# Mutating a minibinder against a GCN5-related N-acetyltransferase

The starting design was an 82-residue minibinder that rested its helices and a connecting loop against a GCN5-related N-acetyltransferase from Plesiocystis pacifica.

Starting binder: SAAEAEAERFLDRLAAGTPDADTAGELFRRLFRYFYRAARRGEVDERFYELLERYRELVERYRDLFPGDEFPGADAEEILKQ

Target: MVAMAMAKVTTRPAGDADVDAAVEVLRRSITELCVADHQNDPETLAEWLANKTPEQFRRWLAKPGLRTLVAEREGRVCGVGMLSADGVLHLCYVHPDHLRRGVGRALLVALENHARGLGLERVTLDATTTAVKFYEAFNYRCAGASKRGFGVTACRAYAKALERRHRR

Backbone model:
């Protein structure tokens, strides 16, 4: 009898070997999970997906000041996160086949820890409608109207104050 | 066409420089829609490629203004795939 064990979610910096899998996570998450934001409008989807390409992901990996992570579960890349050195969370996407397995939490915790390590006092982001409840559950609060978003969806600005970490 | 003339005005504004990333972002989003629509309709003539080349140059100029996922400009190759 094989006992079912809960698969652990781990996070690590993304590398060149991850590019295709990471882009799949981004494109499938946007297409399949963000319907409230794009409403299956082909033009809105094309616009949102236009920079979710292997070439653009490689540019992000090479860019100083970006922290790009993947989450793994059962040996598969299942999440992508990205934080800039000024504390902006640019990406936090989970593969549709890996929902409700703690992937989003793992990415967010790892990126927030990175932000604390940089001495940042807060993390900010523009939340899609789809992700608002997720961020609120992790103590992000509305910080005003979004200044940037996709054409048919209004993203809202959210922020979370980071607690200081004790040095050892 | 009216859409083409509008796209050219957006390219002119970007070429002249814009005061902030929000303005540049909106112009790039509108330009993407123009090229997407034209490509989907097969309206890909010499004028389309002329404007697309101006777009390509502006994408390269502005890319570093947007450090992360917020850059709405697309590689021209992605537009042509549509």
């Amino acid at each position: 009898m094989v006992a079912m064990a809960m698969a652990k979610v781990t996070t690590r910096p993304a590398g060149d070997a991850d590019v295709d899998a990471a882009v799949e996570v981004l494109r499938r998450s946007i297409t399949e999970l963000c319907v409230a934001d794009h409403q299956n409008d082909p033009e809105t989807l094309a616009e949102w997906l236009a920079n979710k390409t292997p070439e653009q992901f490689r540019r992000w990996l090479a860019k100083p000041g970006l922290r790009t992570l993947v989450a793994e579960r059962e040996g598969r890349v299942c999440g992508v996160g990205m934080l800039s050195a000024d504390g902006v969370l640019h990406l936090c996407y989970v593969h549709p086949d890996h929902l409700r397995r703690g992937v989003g939490r793992a990415l967010l915790v790892a990126l927030e820890n990175h932000a604390r390590g940089l001495g940042l006092e807060r993390v900010t982001l523009d939340a899609t409608t789809t992700a608002v409840k997720f961020y609120e559950a992790f103590n992000y609060r509305c910080a005003g109207a979004s200044k940037r978003g996709f054409g048919v969806t209004a993203c809202r600005a959210y922020a979370k104050a980071l607690e200081r970490r004790h040095r050892r | 066409s009216a859409a083409e003339a509008e796209a050219e005005r957006f390219l002119d504004r970007l070429a002249a420089g814009t005061p902030d990333a929000d303005t540049a972002g909106e112009l790039f989003r509108r330009l993407f829609r123009y090229f997407y629509r034209a490509a989907r309709r097969g309206e890909v003539d010499e004028r389309f490629y002329e404007l697309l080349e101006r777009y390509r140059e502006l994408v390269e100029r502005y890319r570093d203004l947007f450090p992360g996922d917020e850059f709405p400009g697309a590689d021209a190759e992605e537009i042509l795939k549509q």

The binder's helix 2 lay across target E43, A46 and E47, and helix 3 met target Q56, R59 and K63. The loop that followed reached toward target N51, K52 and H90, while helix 4 touched target T53. All structures and binding outcomes here are predictions, with no laboratory measurements behind them. Each mutant was compared with the parent sequence, the best design up to that point.

Mutant 1 changed R to N at position 63 and P to I at position 67. Binder R63 had hydrogen-bonded to target Q56 beside the like-charged R59, while loop residue P67 grazed target K63 and L66. Predicted binding was sharply reduced. No reliable complex emerged, leaving neither mutation's role clear.

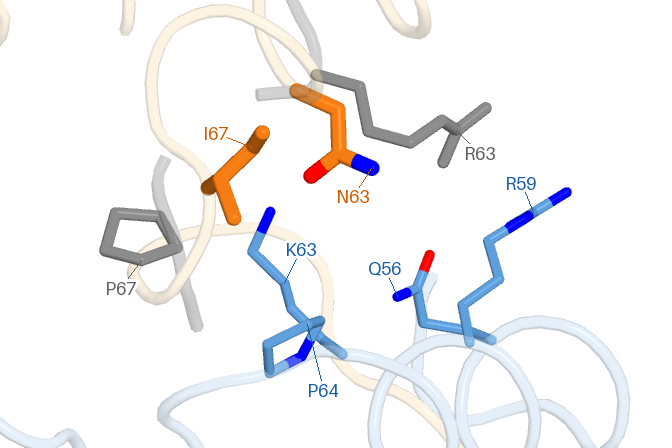
R63N and P67I on the parent's pose near target Q56, R59 and K63, with old side chains gray, new ones orange and target residues blue. Dashes in these pictures mark polar contacts in a single prediction; the discussion ignores those that don't recur across predictions.

Mutant 2 changed R to Q at position 37 and E to R at position 78. Binder R37 had formed a salt bridge with target E43, and E78, in helix 4, lay against target T53 near E55. The pair scored far below the parent sequence. Its placement was uncertain, and losing the E43 bridge may have outweighed any new attraction to E55.

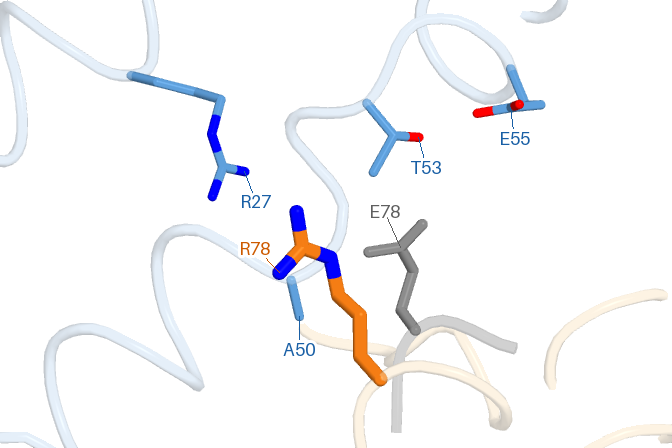
E78R with target R27, A50, T53 and E55.

Mutant 3 combined D to L at position 69 with E to K at position 78, the contact with target T53. Binder D69 had hydrogen-bonded to target N51 and paired with K52. Predicted affinity decreased steeply, and no clear binding position remained. Leucine's side chain can form neither polar interaction, a plausible cost, though the charge reversal may also have mattered.

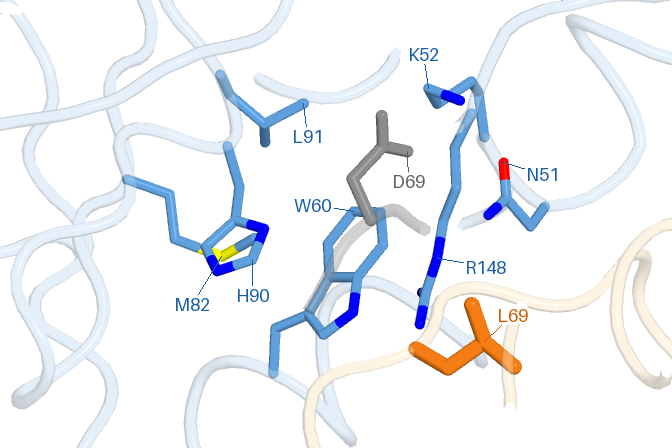
D69L on the parent's pose among target N51, K52, W60 and H90.

Mutant 4 changed Y to R at position 36 and F to H at position 66. Binder Y36 had covered target E43 and A46, whereas loop residue F66 had no lasting target contact. These mutations were expected to hurt badly. The binder could not be placed reliably, perhaps because aromatic packing was lost at the interface or within the binder.

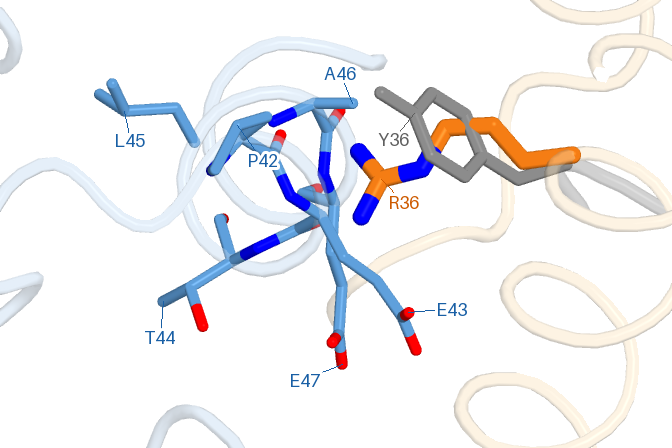
Y36R on the parent's pose beside target E43, A46 and E47.

Mutant 5 altered the loop, with P to S at position 67 and F to L at position 71. Binder P67 had brushed target K63 and L66, and F71's backbone hydrogen-bonded to target N51. It came out far behind in the prediction, without a dependable pose. Removing the rigid proline may have loosened the loop.

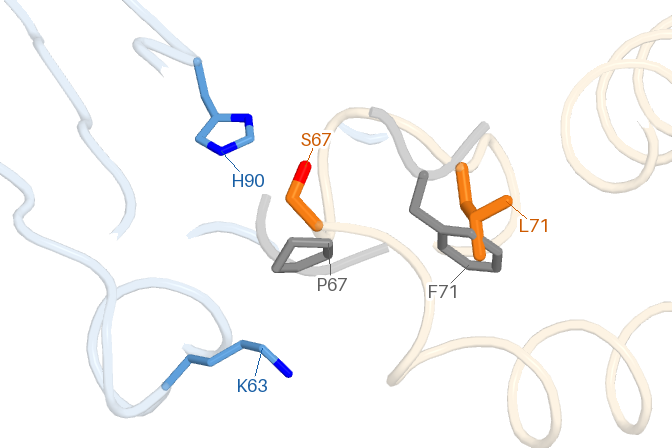
P67S and F71L on the parent's pose with target K63 and H90.

Mutant 6 changed A to P at position 21, in helix 2 with no persistent target contact, and F to G at position 71, whose backbone bonded to target N51. Predicted binding was greatly reduced, and the docking was unresolved. Proline can disturb a helix and glycine adds flexibility, so either might have unsettled the binder.

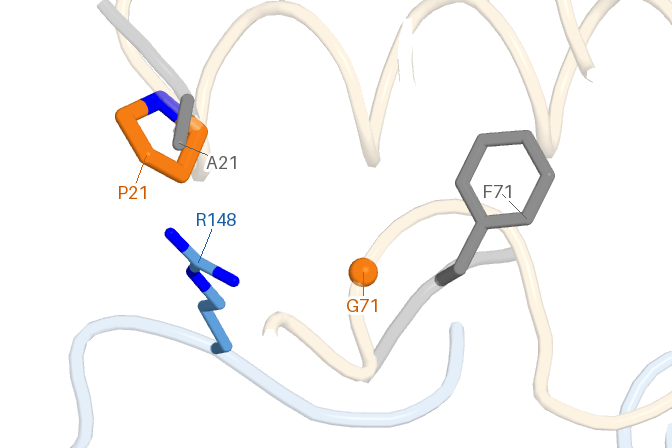
F71G and A21P on the parent's pose with target R148.

Mutant 7 changed R to N at position 63 and E to K at position 70. Binder R63 had met target Q56 and R59, while E70 touched target H90 and paired with R148. Predicted affinity increased, and this became the parent sequence. In a shifted pose, N63 kept the Q56 hydrogen bond without putting a positive charge beside R59, and K70 formed a salt bridge with target D126. Binder E60 also paired with R59. Better charge matching probably helped, though neither mutation was tested alone.

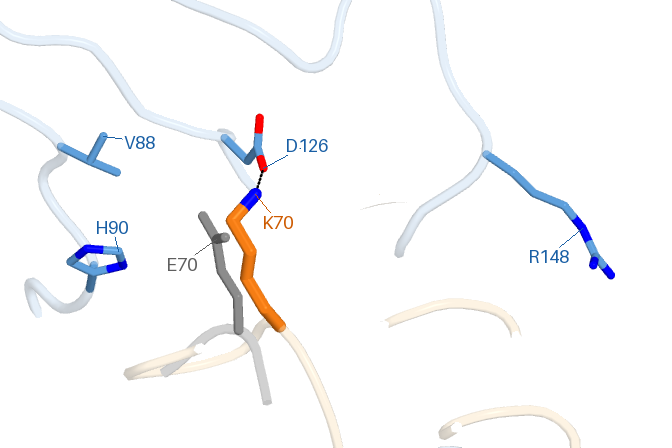
E70K with target H90, D126 and R148.

Mutant 8 changed Y to W at position 36 and D to N at position 69. Binder Y36 had rested on target E43 and A46, and D69 by now hydrogen-bonded to target W48 and Y93 while pairing with K52. The mutant scored below its parent. The pose moved, and although W36 also reached target P42, N69 only skimmed target N51 and H90. Losing aspartate's charge and hydrogen bonds seemed the likelier cause.

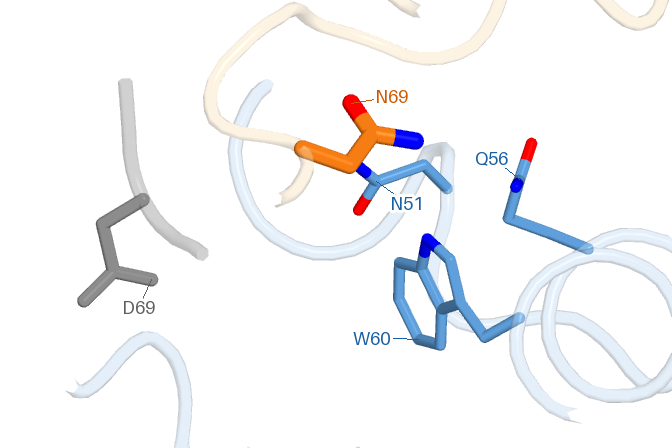
D69N near target N51, Q56 and W60, with the parent overlaid on the mutant's pose.

Mutant 9 paired P to I at position 67 with F to G at position 71. Binder P67 had nestled against target L66 and H90, and F71's backbone bonded to target N51. Predicted affinity decreased markedly. No convincing arrangement was found, possibly because removing a proline while adding a glycine left the loop too mobile.

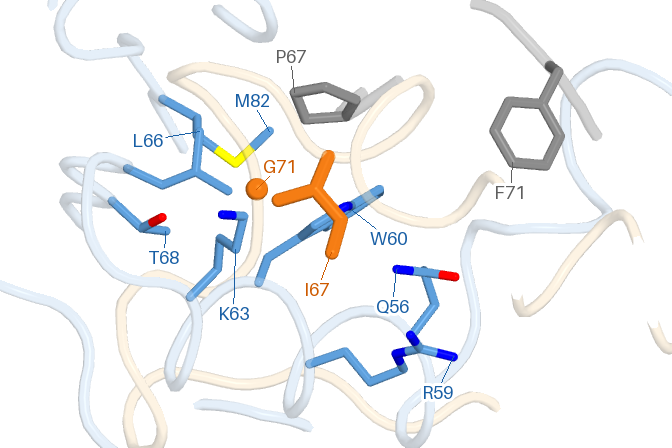
P67I and F71G on the parent's pose near target W60, K63 and L66.

Mutant 10 changed G to R at position 25 and E to D at position 60. Binder G25, in helix 2, had no regular target partner, while E60 bridged to target R59. The prediction put this mutant far behind and gave no trustworthy pose. A bulky arginine may have fitted poorly in glycine's place, though no contacts were available to confirm that.

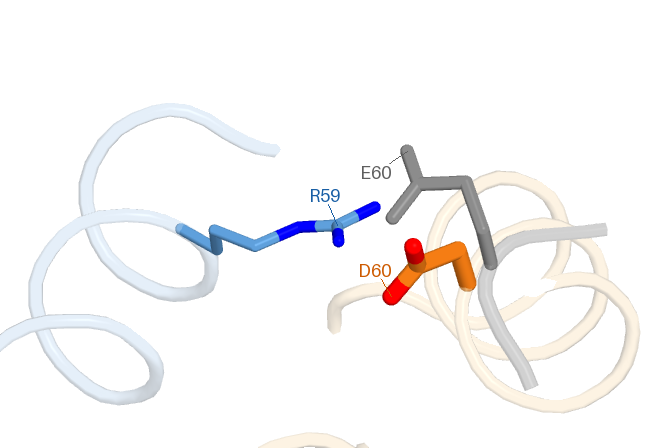
E60D on the parent's pose beside target R59.

Mutant 11 changed P to I at position 72 and G to N at position 73. Binder P72 had touched target E47 and shared a backbone hydrogen bond with N51, which G73 only grazed. Predicted binding was much reduced. Yet I72 still touched E47, and N73 gained a hydrogen bond to target Q56. The N51 bond disappeared, but a change in the loop's preferred shape may have mattered more.

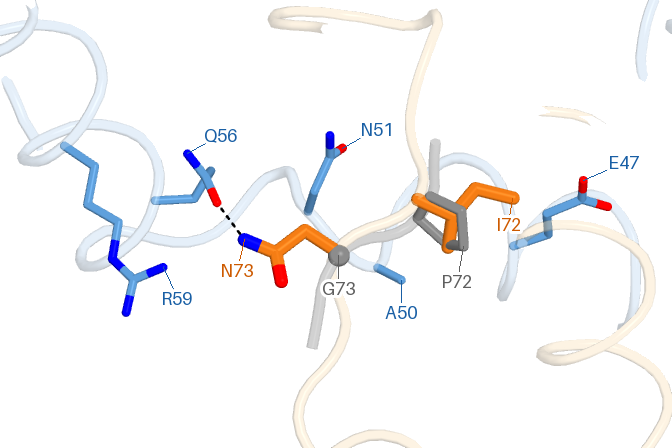
P72I and G73N with target E47, N51 and Q56.

Mutant 12 changed R to S at position 29 and P to S at position 67. Binder R29, in helix 2, had formed a salt bridge with target E47, and P67 sat against target L66 and H90. It scored far below the parent sequence, with no settled placement. Small, neutral serines probably replaced neither arginine's charge nor proline's rigidity.

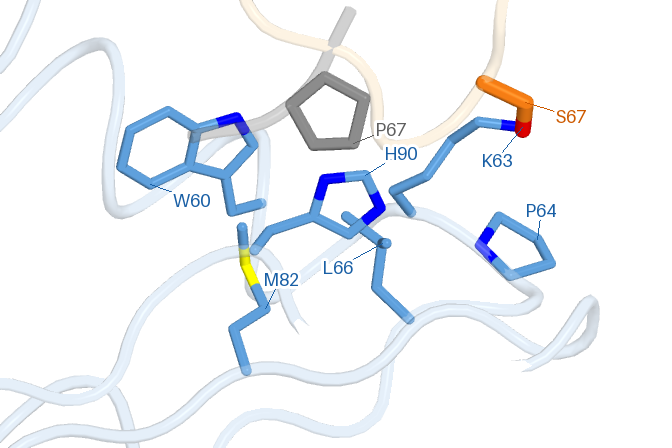
P67S on the parent's pose near target K63, L66 and H90.

Mutant 13 changed D to Y at position 64 and P to Y at position 72. Binder D64 had paired with target R59 and touched K63, while P72 met target E47 and N51. The combination was expected to hurt. The binder shifted, leaving Y64 with a backbone hydrogen bond to K63 and Y72 without a stable partner, while binder D69 lost its bond to target W48. The large rings may have displaced the loop.

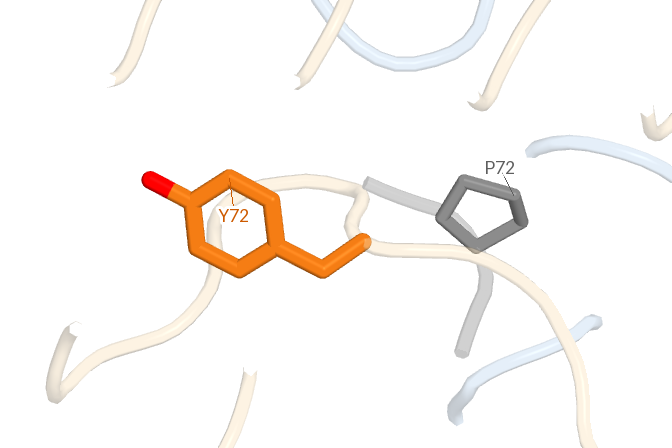
P72Y, with the parent overlaid on the mutant's pose.

Mutant 14 changed E to D at position 60, the partner of target R59, and F to G at position 71, whose backbone bonded to target N51. It came out ahead in the prediction and became the parent sequence. Both interactions survived, and binder D69 gained packing against target W48, although P72 lost its E47 and N51 contacts. Glycine may have let the loop settle differently. Both mutations had appeared in losing pairs, suggesting that the accompanying sequence mattered.

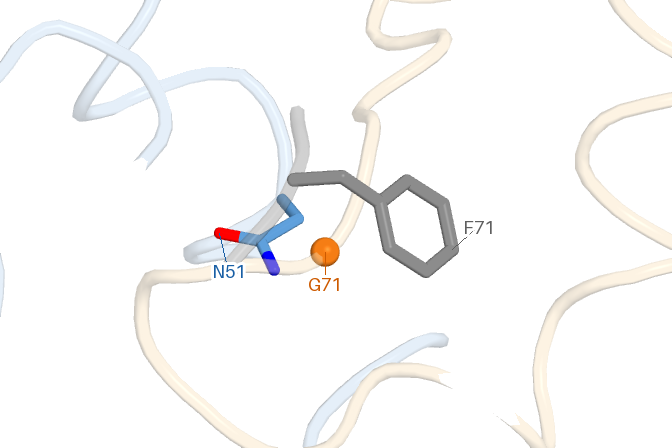
F71G beside target N51.

Mutant 15 changed F to Y at position 28 and D to I at position 75. Binder F28, in helix 2, had no consistent target contact, while loop residue D75 leaned on target A50 and T53. Predicted affinity decreased. Neither new side chain held on to the target, and binder E78 lost its salt bridge with target R27 and its packing against L49 and A50. The start of helix 4 may have lost its footing.

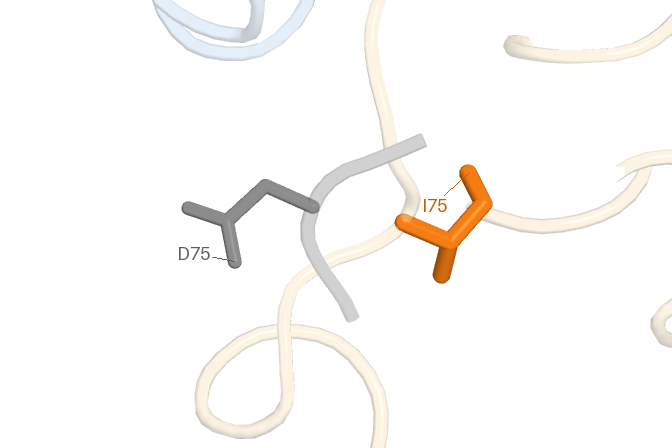
D75I, with the parent overlaid on the mutant's pose.

Mutant 16 changed A to I at position 74 and A to V at position 76. Binder A74, in the loop, had lightly touched target A50, and A76, in helix 4, made no sustained contact. Predicted binding was improved, and both mutations were kept. Neither residue gained contacts. Binder Y36 added a hydrogen bond to the backbone of target E43, while other helix 2 contacts were lost, including R33's salt bridge to target E47. The contacts did not readily explain the gain.

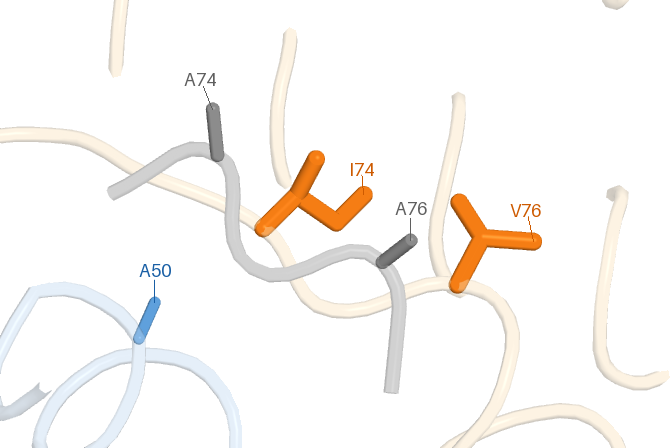
A74I and A76V with target A50.

Mutant 16 was the best design overall and scored far above the start, carrying E60D, R63N, E70K, F71G, A74I and A76V in a confidently modelled complex.

Final binder: SAAEAEAERFLDRLAAGTPDADTAGELFRRLFRYFYRAARRGEVDERFYELLERYRELVDRYNDLFPGDKGPGIDVEEILKQ

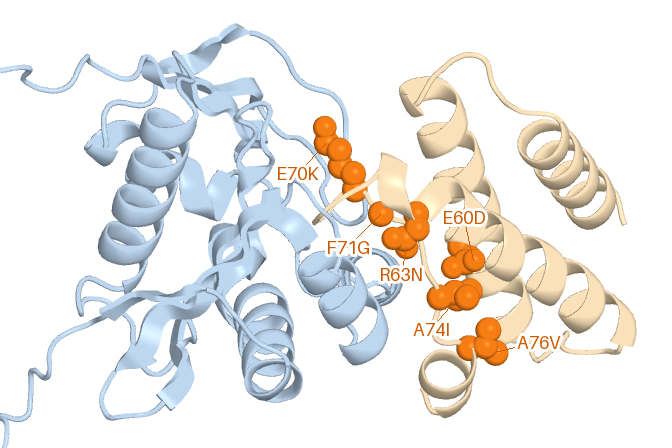
The final complex, with the target pale blue, the binder pale orange and mutated side chains as orange spheres.

Against this target, the predictions favored a carefully shaped binder loop: proline at 67 against target L66 and H90, aspartate at 69 for W48, Y93 and K52, and lysine at 70 for D126. Positions 68 and 71 held target N51 through their backbones, and glycine served at both. On helix 3, the favored pattern was acids at 60 and 64 facing target R59 and K63, with a neutral hydrogen-bonding side chain at 63.

On helix 2, the best model placed aromatics at 32 and 36 over target A46 and its neighbors, with arginine at 37 for E43. Binder D22, F28, R29 and P72 engaged the target loop from K147 to F150. The predictions disfavored mutants that replaced the binder's prolines at 67 or 72, removed the charge at 69 or reversed it at 78, although each of those mutations was tested only alongside another.